# Editing a nanobody against a Fido domain-containing protein

Target, a Fido domain-containing protein from Acidimicrobiia: MPTREVIYLELDDVLAIACEVLQLETDEILRVTDLGLADSAVARPRAGFGDEEFYPTIEAKAASLLFGLARNHAFIDGNKRIAVLATLQYLNSNGLDLDLAPVADAFRTVIRVASGDLPLEELTAWIRGRLRTLGSS

Starting nanobody, numbered sequentially along the chain: ELQLVESGGGLVQAGGSLTVSCAASGFVFEWYAMGWSRQAPGKERELVAYIRISGVTRYEDTVKGRFTISRDNAKNTLYLQMNSLKPEDTAMYYCARFIYSNFKPDYWGQGTQVTVSG

Predicted complex (target, then binder):
């Protein structure tokens, strides 16, 4: 295959992250999570109309994922942290890394997303400015 | 800049002990699962141990009970304590960062050589 396709997260990926963040076992996560909302957020990067993607760039896809998870309250706790970690995993799976140093600034940005103070386009630009290619070891 | 730098390798006699360390920089260490892989001459690289952000550990069967993986998030450092070393443990040991959902390393260092004689 001459062109590399985008690797997307699935619901199970985000649930595994939530287990780590909340220190809960899989059966407990399934009981306390709004699975419909979690699945809706995970599906956002694929969203489109016909052949047109709403989020055509990788940074727009990453922003849509972060935005959905940070705002939709699928989890009983840790929604902002789960959103950041899921976005990192998405980018890492696609050969990219996100520069989050210092962590306090990254969380300030996510808090603004969660409170409605940061629009999706501005979040996309913030991600774009912090992307870097993962080097081979 | 993302870096994983291993140290502490060396020559040790069979039955001995050695600790290798990995200094991590350029990413938020405590947000990643970390692990150790090794590659012996003429063999493929194999996972030895890993540790999740929760502290849950997993070990390859041939090292279980002899090796202990640990991490110090305050120092951005990963450790592998190796006891009861055998000649078949001779390998280049690599620190690795993991992607959770597929348990595949997405970055690793240059390695530190462990040689077990006898």
């Amino acid at each position: 295959m001459p062109t590399r396709e985008v690797i997307y997260l699935e619901l199970d990926d985000v649930l595994a992250i939530a287990c780590e963040v909340l220190q809960l076992e899989t059966d407990e996560i399934l009981r306390v999570t709004d699975l419909g909302l979690a699945d809706s957020a995970v599906a956002r990067p694929r969203a489109g109309f016909g052949d047109e993607e709403f989020y055509p760039t990788i940074e727009a896809k990453a922003a849509s994922l972060l935005f959905g998870l940070a705002r939709n309250h699928a989890f009983i706790d840790g929604n902002k942290r789960i959103a950041v970690l899921a976005t990192l995993q998405y980018l890492n799976s696609n050969g990219l890394d996100l520069d989050l140093a210092p962590v306090a600034d990254a969380f300030r940005t996510v808090i603004r997303v969660a409170s409605g103070d940061l629009p999706l386009e501005e979040l996309t630009a913030w991600i774009r400015g912090r992307l870097r290619t993962l080097g081979s070891s | 800049e993302l870096q994983l730098v291993e140290s502490g390798g060396g020559l040790v006699q069979a039955g001995g002990s050695l600790t290798v360390s990995c200094a991590a920089s350029g990413f938020v260490f405590e947000w990643y699962a970390m692990g150790w892989s090794r590659q012996a001459p003429g063999k493929e690289r194999e996972l030895v141990a890993y540790i999740r952000i929760s502290g849950v550990t997993r070990y390859e069967d041939t090292v279980k009970g002899r090796f202990t993986i640990s991490r110090d998030n305050a120092k951005n450092t990963l450790y592998l304590q190796m006891n009861s070393l055998k000649p078949e443990d001779t390998a280049m040991y690599y620190c690795a960062r993991f992607i959770y959902s597929n348990f595949k390393p997405d970055y690793w260092g240059q390695g530190t050589q462990v040689t077990v004689s006898g």

Every structure and outcome here is a computed prediction, and none has been measured.

## I99S

The binder's I99, in CDR3, rests against Q89 and N92 on a target helix, and this edit makes it serine. Predicted affinity class for I99S: compromised. The variant cannot be placed reliably on the target, but a small polar side chain probably gives up the packing that isoleucine supplies. The starting design remains the parent sequence.

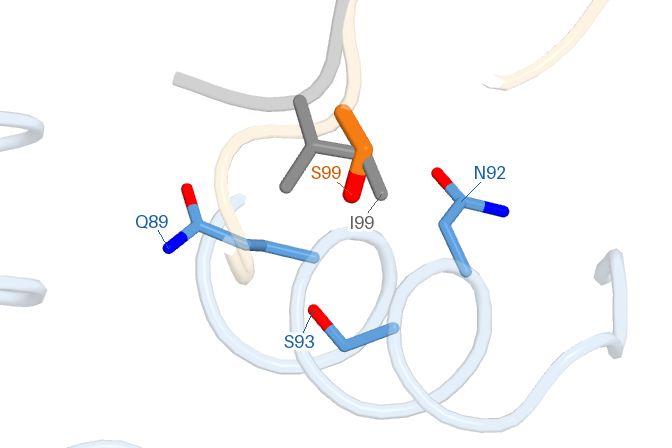
I99S overlaid on the parent's pose near target Q89, N92 and S93, with the old side chain gray, the new one orange and target residues blue. Each close-up shows one of several predicted models, with close polar atoms joined by dashes; the text counts only contacts that most of the models share.

## I53T and S101G

In the binder, I53 (CDR2) touches target E20, while S101 (CDR3) hydrogen-bonds to target D13 and Q89. Put simply, I53T with S101G is predicted to make this binder stick less tightly. No dependable pose emerges. Glycine cannot make serine's side-chain hydrogen bonds, but either edit could be responsible, and neither is kept.

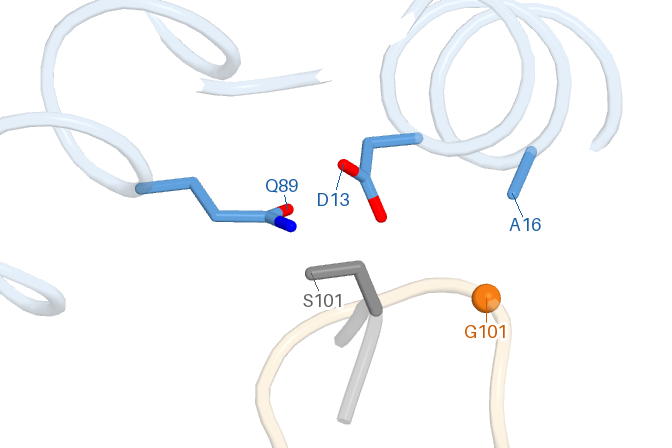
S101G beside target D13, A16 and Q89.

## S54T

The binder's S54, in CDR2, hydrogen-bonds to target E20 through both backbone and side chain. With S54T, binding drops, per the model. The new contacts are uncertain. Threonine keeps a hydroxyl, so its added methyl group may crowd the site. Serine stays.

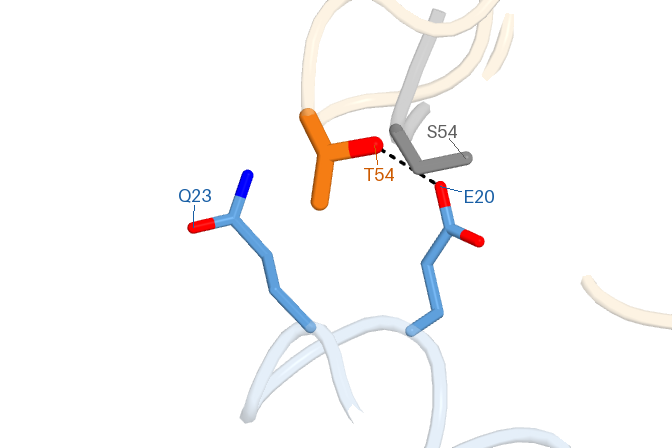
S54T beside target E20 and Q23.

## S54T and D106G

This variant again changes the serine bonded to target E20, and also removes the side chain of CDR3's D106, which lies against target L134. Against the target, the S54T and D106G form is predicted to perform worse than the parent sequence. Its placement is unresolved, and both edits are dropped. Since S54T is unfavorable alone, we learn little about D106G.

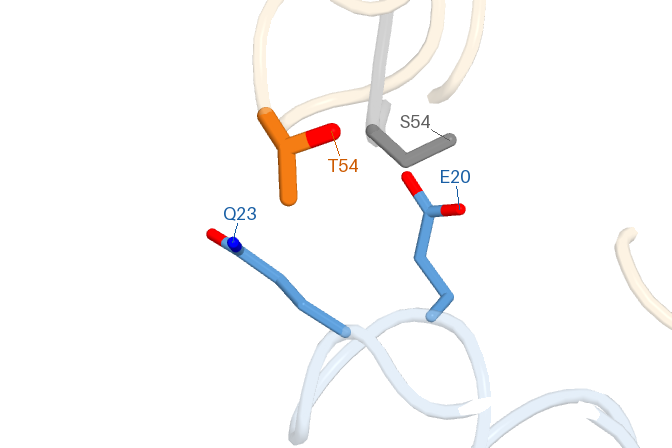
S54T in the paired variant, with target E20 and Q23.

## Y32H

The binder's Y32, in CDR1, hydrogen-bonds to target N92. Computed affinity class for Y32H: compromised. There is no trustworthy pose to inspect, though the shorter histidine may fail to reach that partner. Tyrosine is retained.

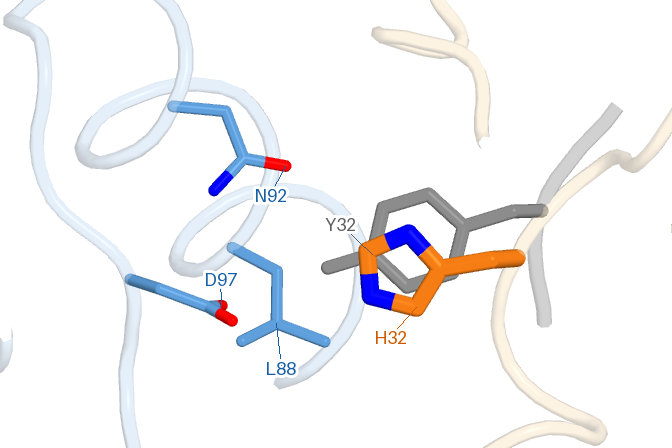
Y32H with target L88, N92 and D97.

## S54K

Here lysine replaces the CDR2 serine that hydrogen-bonds to target E20. Put simply, S54K is expected to loosen the binder's hold, and it is set aside. The model settles on no clear arrangement. A positive charge near glutamate might seem attractive, but the position may need a compact side chain.

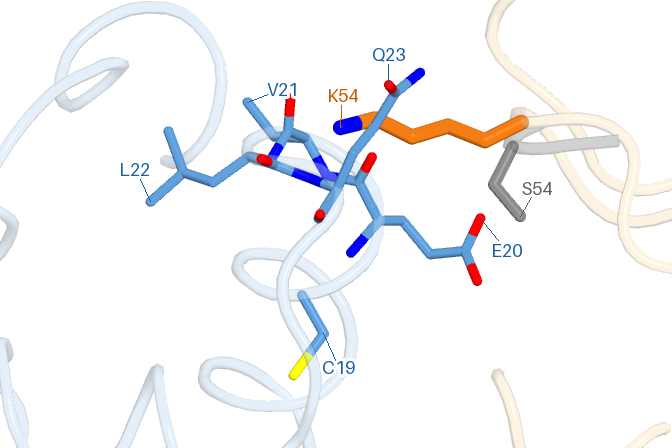
S54K overlaid on the parent's pose, alongside target C19 through Q23.

## R52T and V56R

Both edits fall in the binder's CDR2, where R52 forms a salt bridge with target E20 and V56 has no consistent partner. With R52T and V56R, binding rises sharply, per the model.

T52 now packs against and hydrogen-bonds to target E20, while R56 forms salt bridges with target E20 and E25. The binder's Y100 also gains a backbone hydrogen bond to target Q89. Moving the positive charge plausibly lets the loop engage both glutamates, although neither edit can be credited alone. This variant becomes the parent sequence.

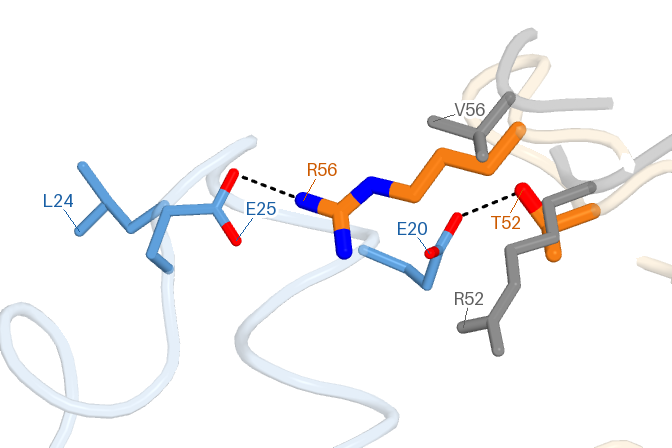
R52T and V56R with target E20, L24 and E25.

## I53F

The binder's I53, which leans on target E20 from CDR2, becomes phenylalanine. Against the target, the I53F form is predicted to perform on a par with the parent sequence. The ring still touches E20 and also reaches target V21 and L85. The extra contact brings no evident benefit, so isoleucine stays.

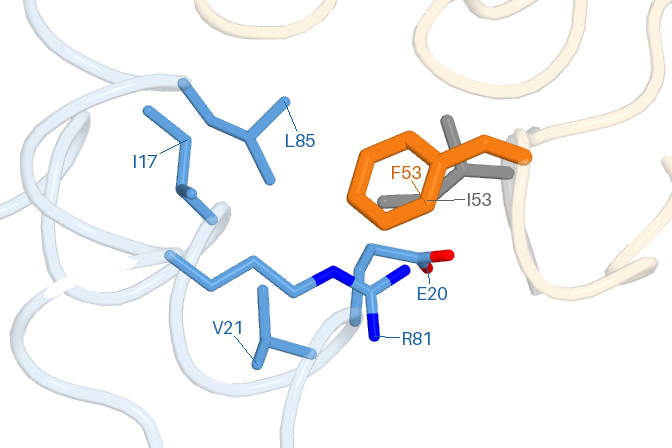
I53F among target I17, E20, V21, R81 and L85.

## I99V

In the current parent sequence, CDR3's I99 sits against target N92 and S93. Predicted affinity class for I99V: essentially unaltered. Valine packs against target Q89 and N92. Taken with the serine variant, this suggests that a branched hydrophobic side chain suits the position, with some latitude in length. The edit is not adopted.

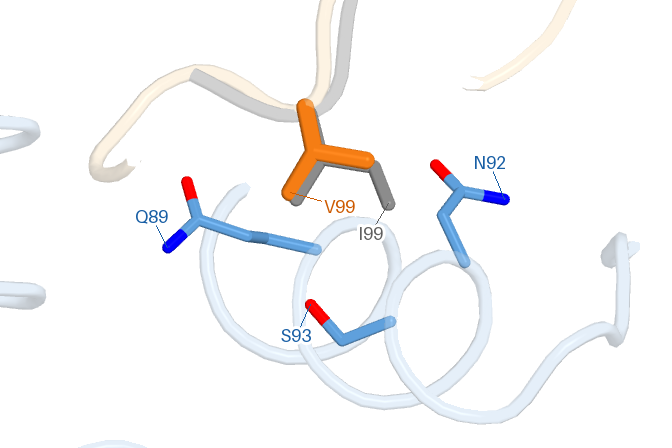
I99V with target Q89, N92 and S93.

## R56K

Lysine replaces CDR2's R56, which pairs with target E20 and E25. Put simply, R56K is expected to leave the binder sticking much as before. Lysine keeps only the salt bridge to E20, so a positive charge near that glutamate may matter more than reaching E25. Arginine remains in the parent sequence.

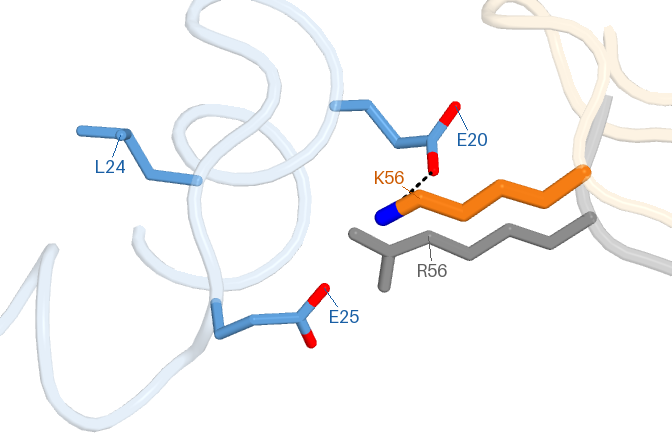
R56K with target E20, L24 and E25.

## T52N

The binder's T52, in CDR2, both touches and hydrogen-bonds to target E20. With T52N, binding drops steeply, per the model. The variant has no reliable pose from which to read a cause. Asparagine can also form hydrogen bonds, so threonine's particular shape and hydroxyl placement probably matter. Threonine is kept.

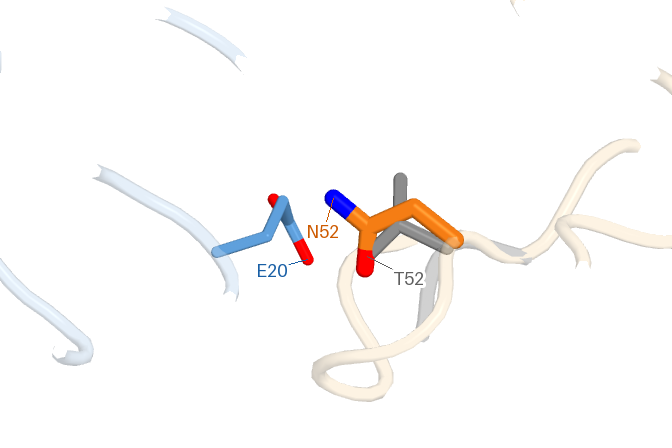
T52N overlaid on the parent's pose, next to target E20.

## Y100M

CDR3's Y100 lies across target A16, I17 and E20, hydrogen-bonds to E20, and makes a backbone hydrogen bond to target Q89. Against the target, the Y100M form is predicted to perform better than the parent sequence.

Methionine packs against target I17 and E20 without those hydrogen bonds. The contacts alone do not explain the gain, but a flexible, nonpolar chain may fit this helix surface more comfortably than a rigid ring. Y100M is carried forward.

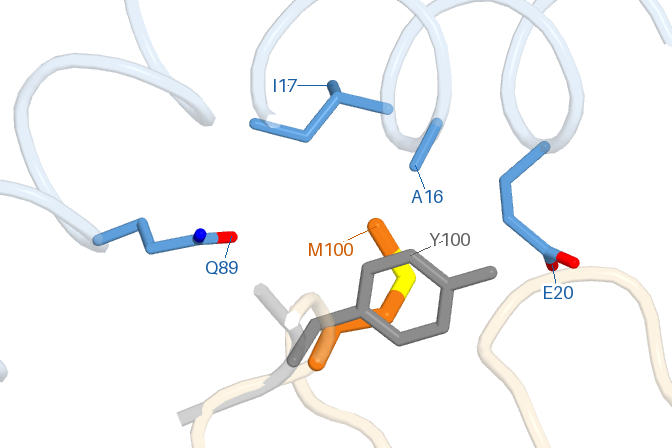
Y100M with target A16, I17, E20 and Q89.

## S101R

The binder's S101, in CDR3, now touches and hydrogen-bonds to target D13. Modelled affinity class for S101R: about the same. Arginine forms a salt bridge with D13. Elsewhere, binder I53 trades its packing against target E20 for a backbone hydrogen bond, and binder M100 reaches target A16. Either a hydroxyl or a positive charge apparently suits D13, and serine stays.

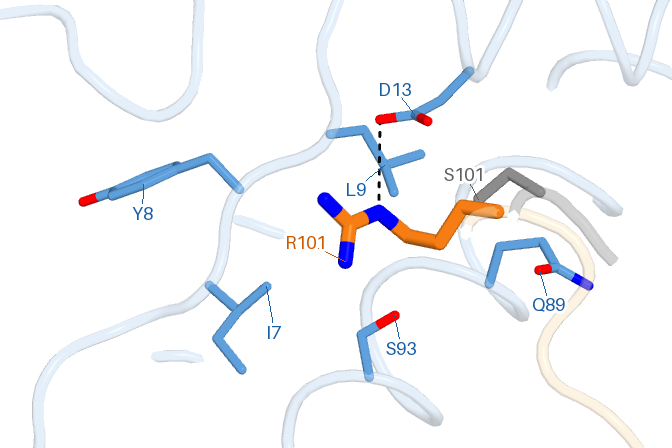
S101R with target I7, Y8, L9, D13, Q89 and S93.

## M100W and D106T

In the binder's CDR3, M100 contacts target I17 and E20, and D106 contacts target L134. Put simply, M100W with D106T is predicted to make the binder stick less tightly.

Both positions keep their partners, with W100 adding target A16 and T106 adding target N92. In CDR1, however, G26 loses its backbone hydrogen bond to target R132, and Y32 loses its hydrogen bond and packing with target N92. The pair may shift the binder at CDR1's expense, though their separate effects are unknown. Neither is kept.

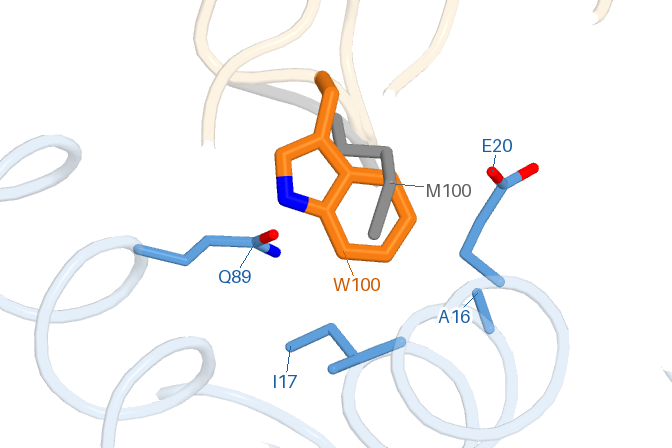
M100W with target A16, I17, E20 and Q89.

## F98L

The binder's F98 lies in CDR3 but makes no lasting contact with the target. With F98L, binding rises, per the model. Leucine has no regular target partner either. Binder I53 gains a backbone hydrogen bond to target E20, while binder Y32 loses a hydrogen bond to target D97. This exchange does not clearly explain the gain, which may come indirectly from how the loop sits. F98L joins the parent sequence.

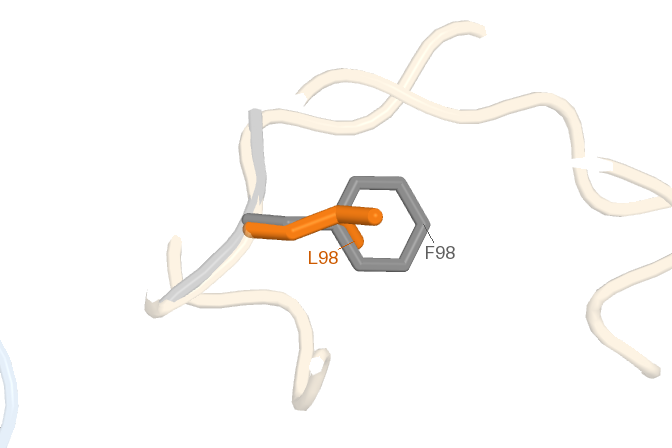
F98L, with no target residue near enough to be drawn.

## S54L

Leucine replaces CDR2's S54, whose backbone and hydroxyl still hydrogen-bond to target E20. Against the target, the S54L form is predicted to perform far worse than the parent sequence.

Leucine keeps the backbone bond and touches target E20 and Q23, but the side-chain bond is gone. Binder W31 loses contact with target L88, and binder R56 loses its hydrogen bond to the backbone of target L24. New packing of binder Y32 on target L88 and binder D106 on target N92 evidently does not compensate. As with threonine and lysine, extra bulk probably disturbs a close polar fit. The edit is rejected.

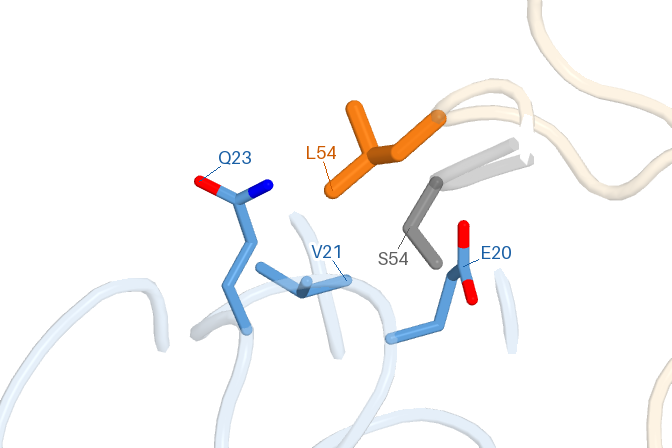
S54L with target E20, V21 and Q23.

## The resulting design and what the target favors

The best design carries R52T, V56R, F98L and Y100M, and its predicted binding is far better than that of the start.

Final sequence: ELQLVESGGGLVQAGGSLTVSCAASGFVFEWYAMGWSRQAPGKERELVAYITISGRTRYEDTVKGRFTISRDNAKNTLYLQMNSLKPEDTAMYYCARLIMSNFKPDYWGQGTQVTVSG

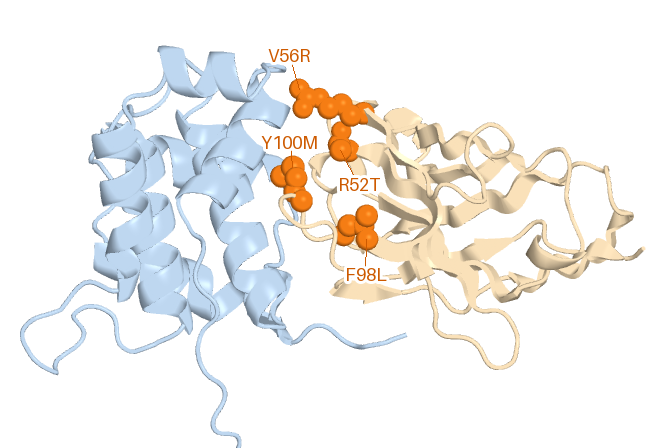
The whole final complex, with the target pale blue, the binder pale orange and the side chains that differ from the start as orange spheres.

The predictions favor a CDR2 gathered around target E20, with threonine at binder position 52, serine at 54, and arginine or lysine at 56. Position 53 accepts isoleucine or phenylalanine.

In CDR3, they favor leucine over phenylalanine at 98, isoleucine or valine at 99 against target N92, and methionine over tyrosine at 100 against target I17 and E20. Serine or arginine at 101 can partner target D13.

In CDR1, tyrosine at 32 is preferred for its apparent reach to target N92. Binder W31 sits in a hydrophobic patch of target V84, L85, L88, L100, V103 and F107, and CDR3's R97 forms a salt bridge with target D97. Both look worth preserving, though no variant tests them.

The predictions argue against enlarging binder S54 and against asparagine at 52, histidine at 32 or serine at 99. They also caution against adding local contacts at the cost of established ones elsewhere in the interface.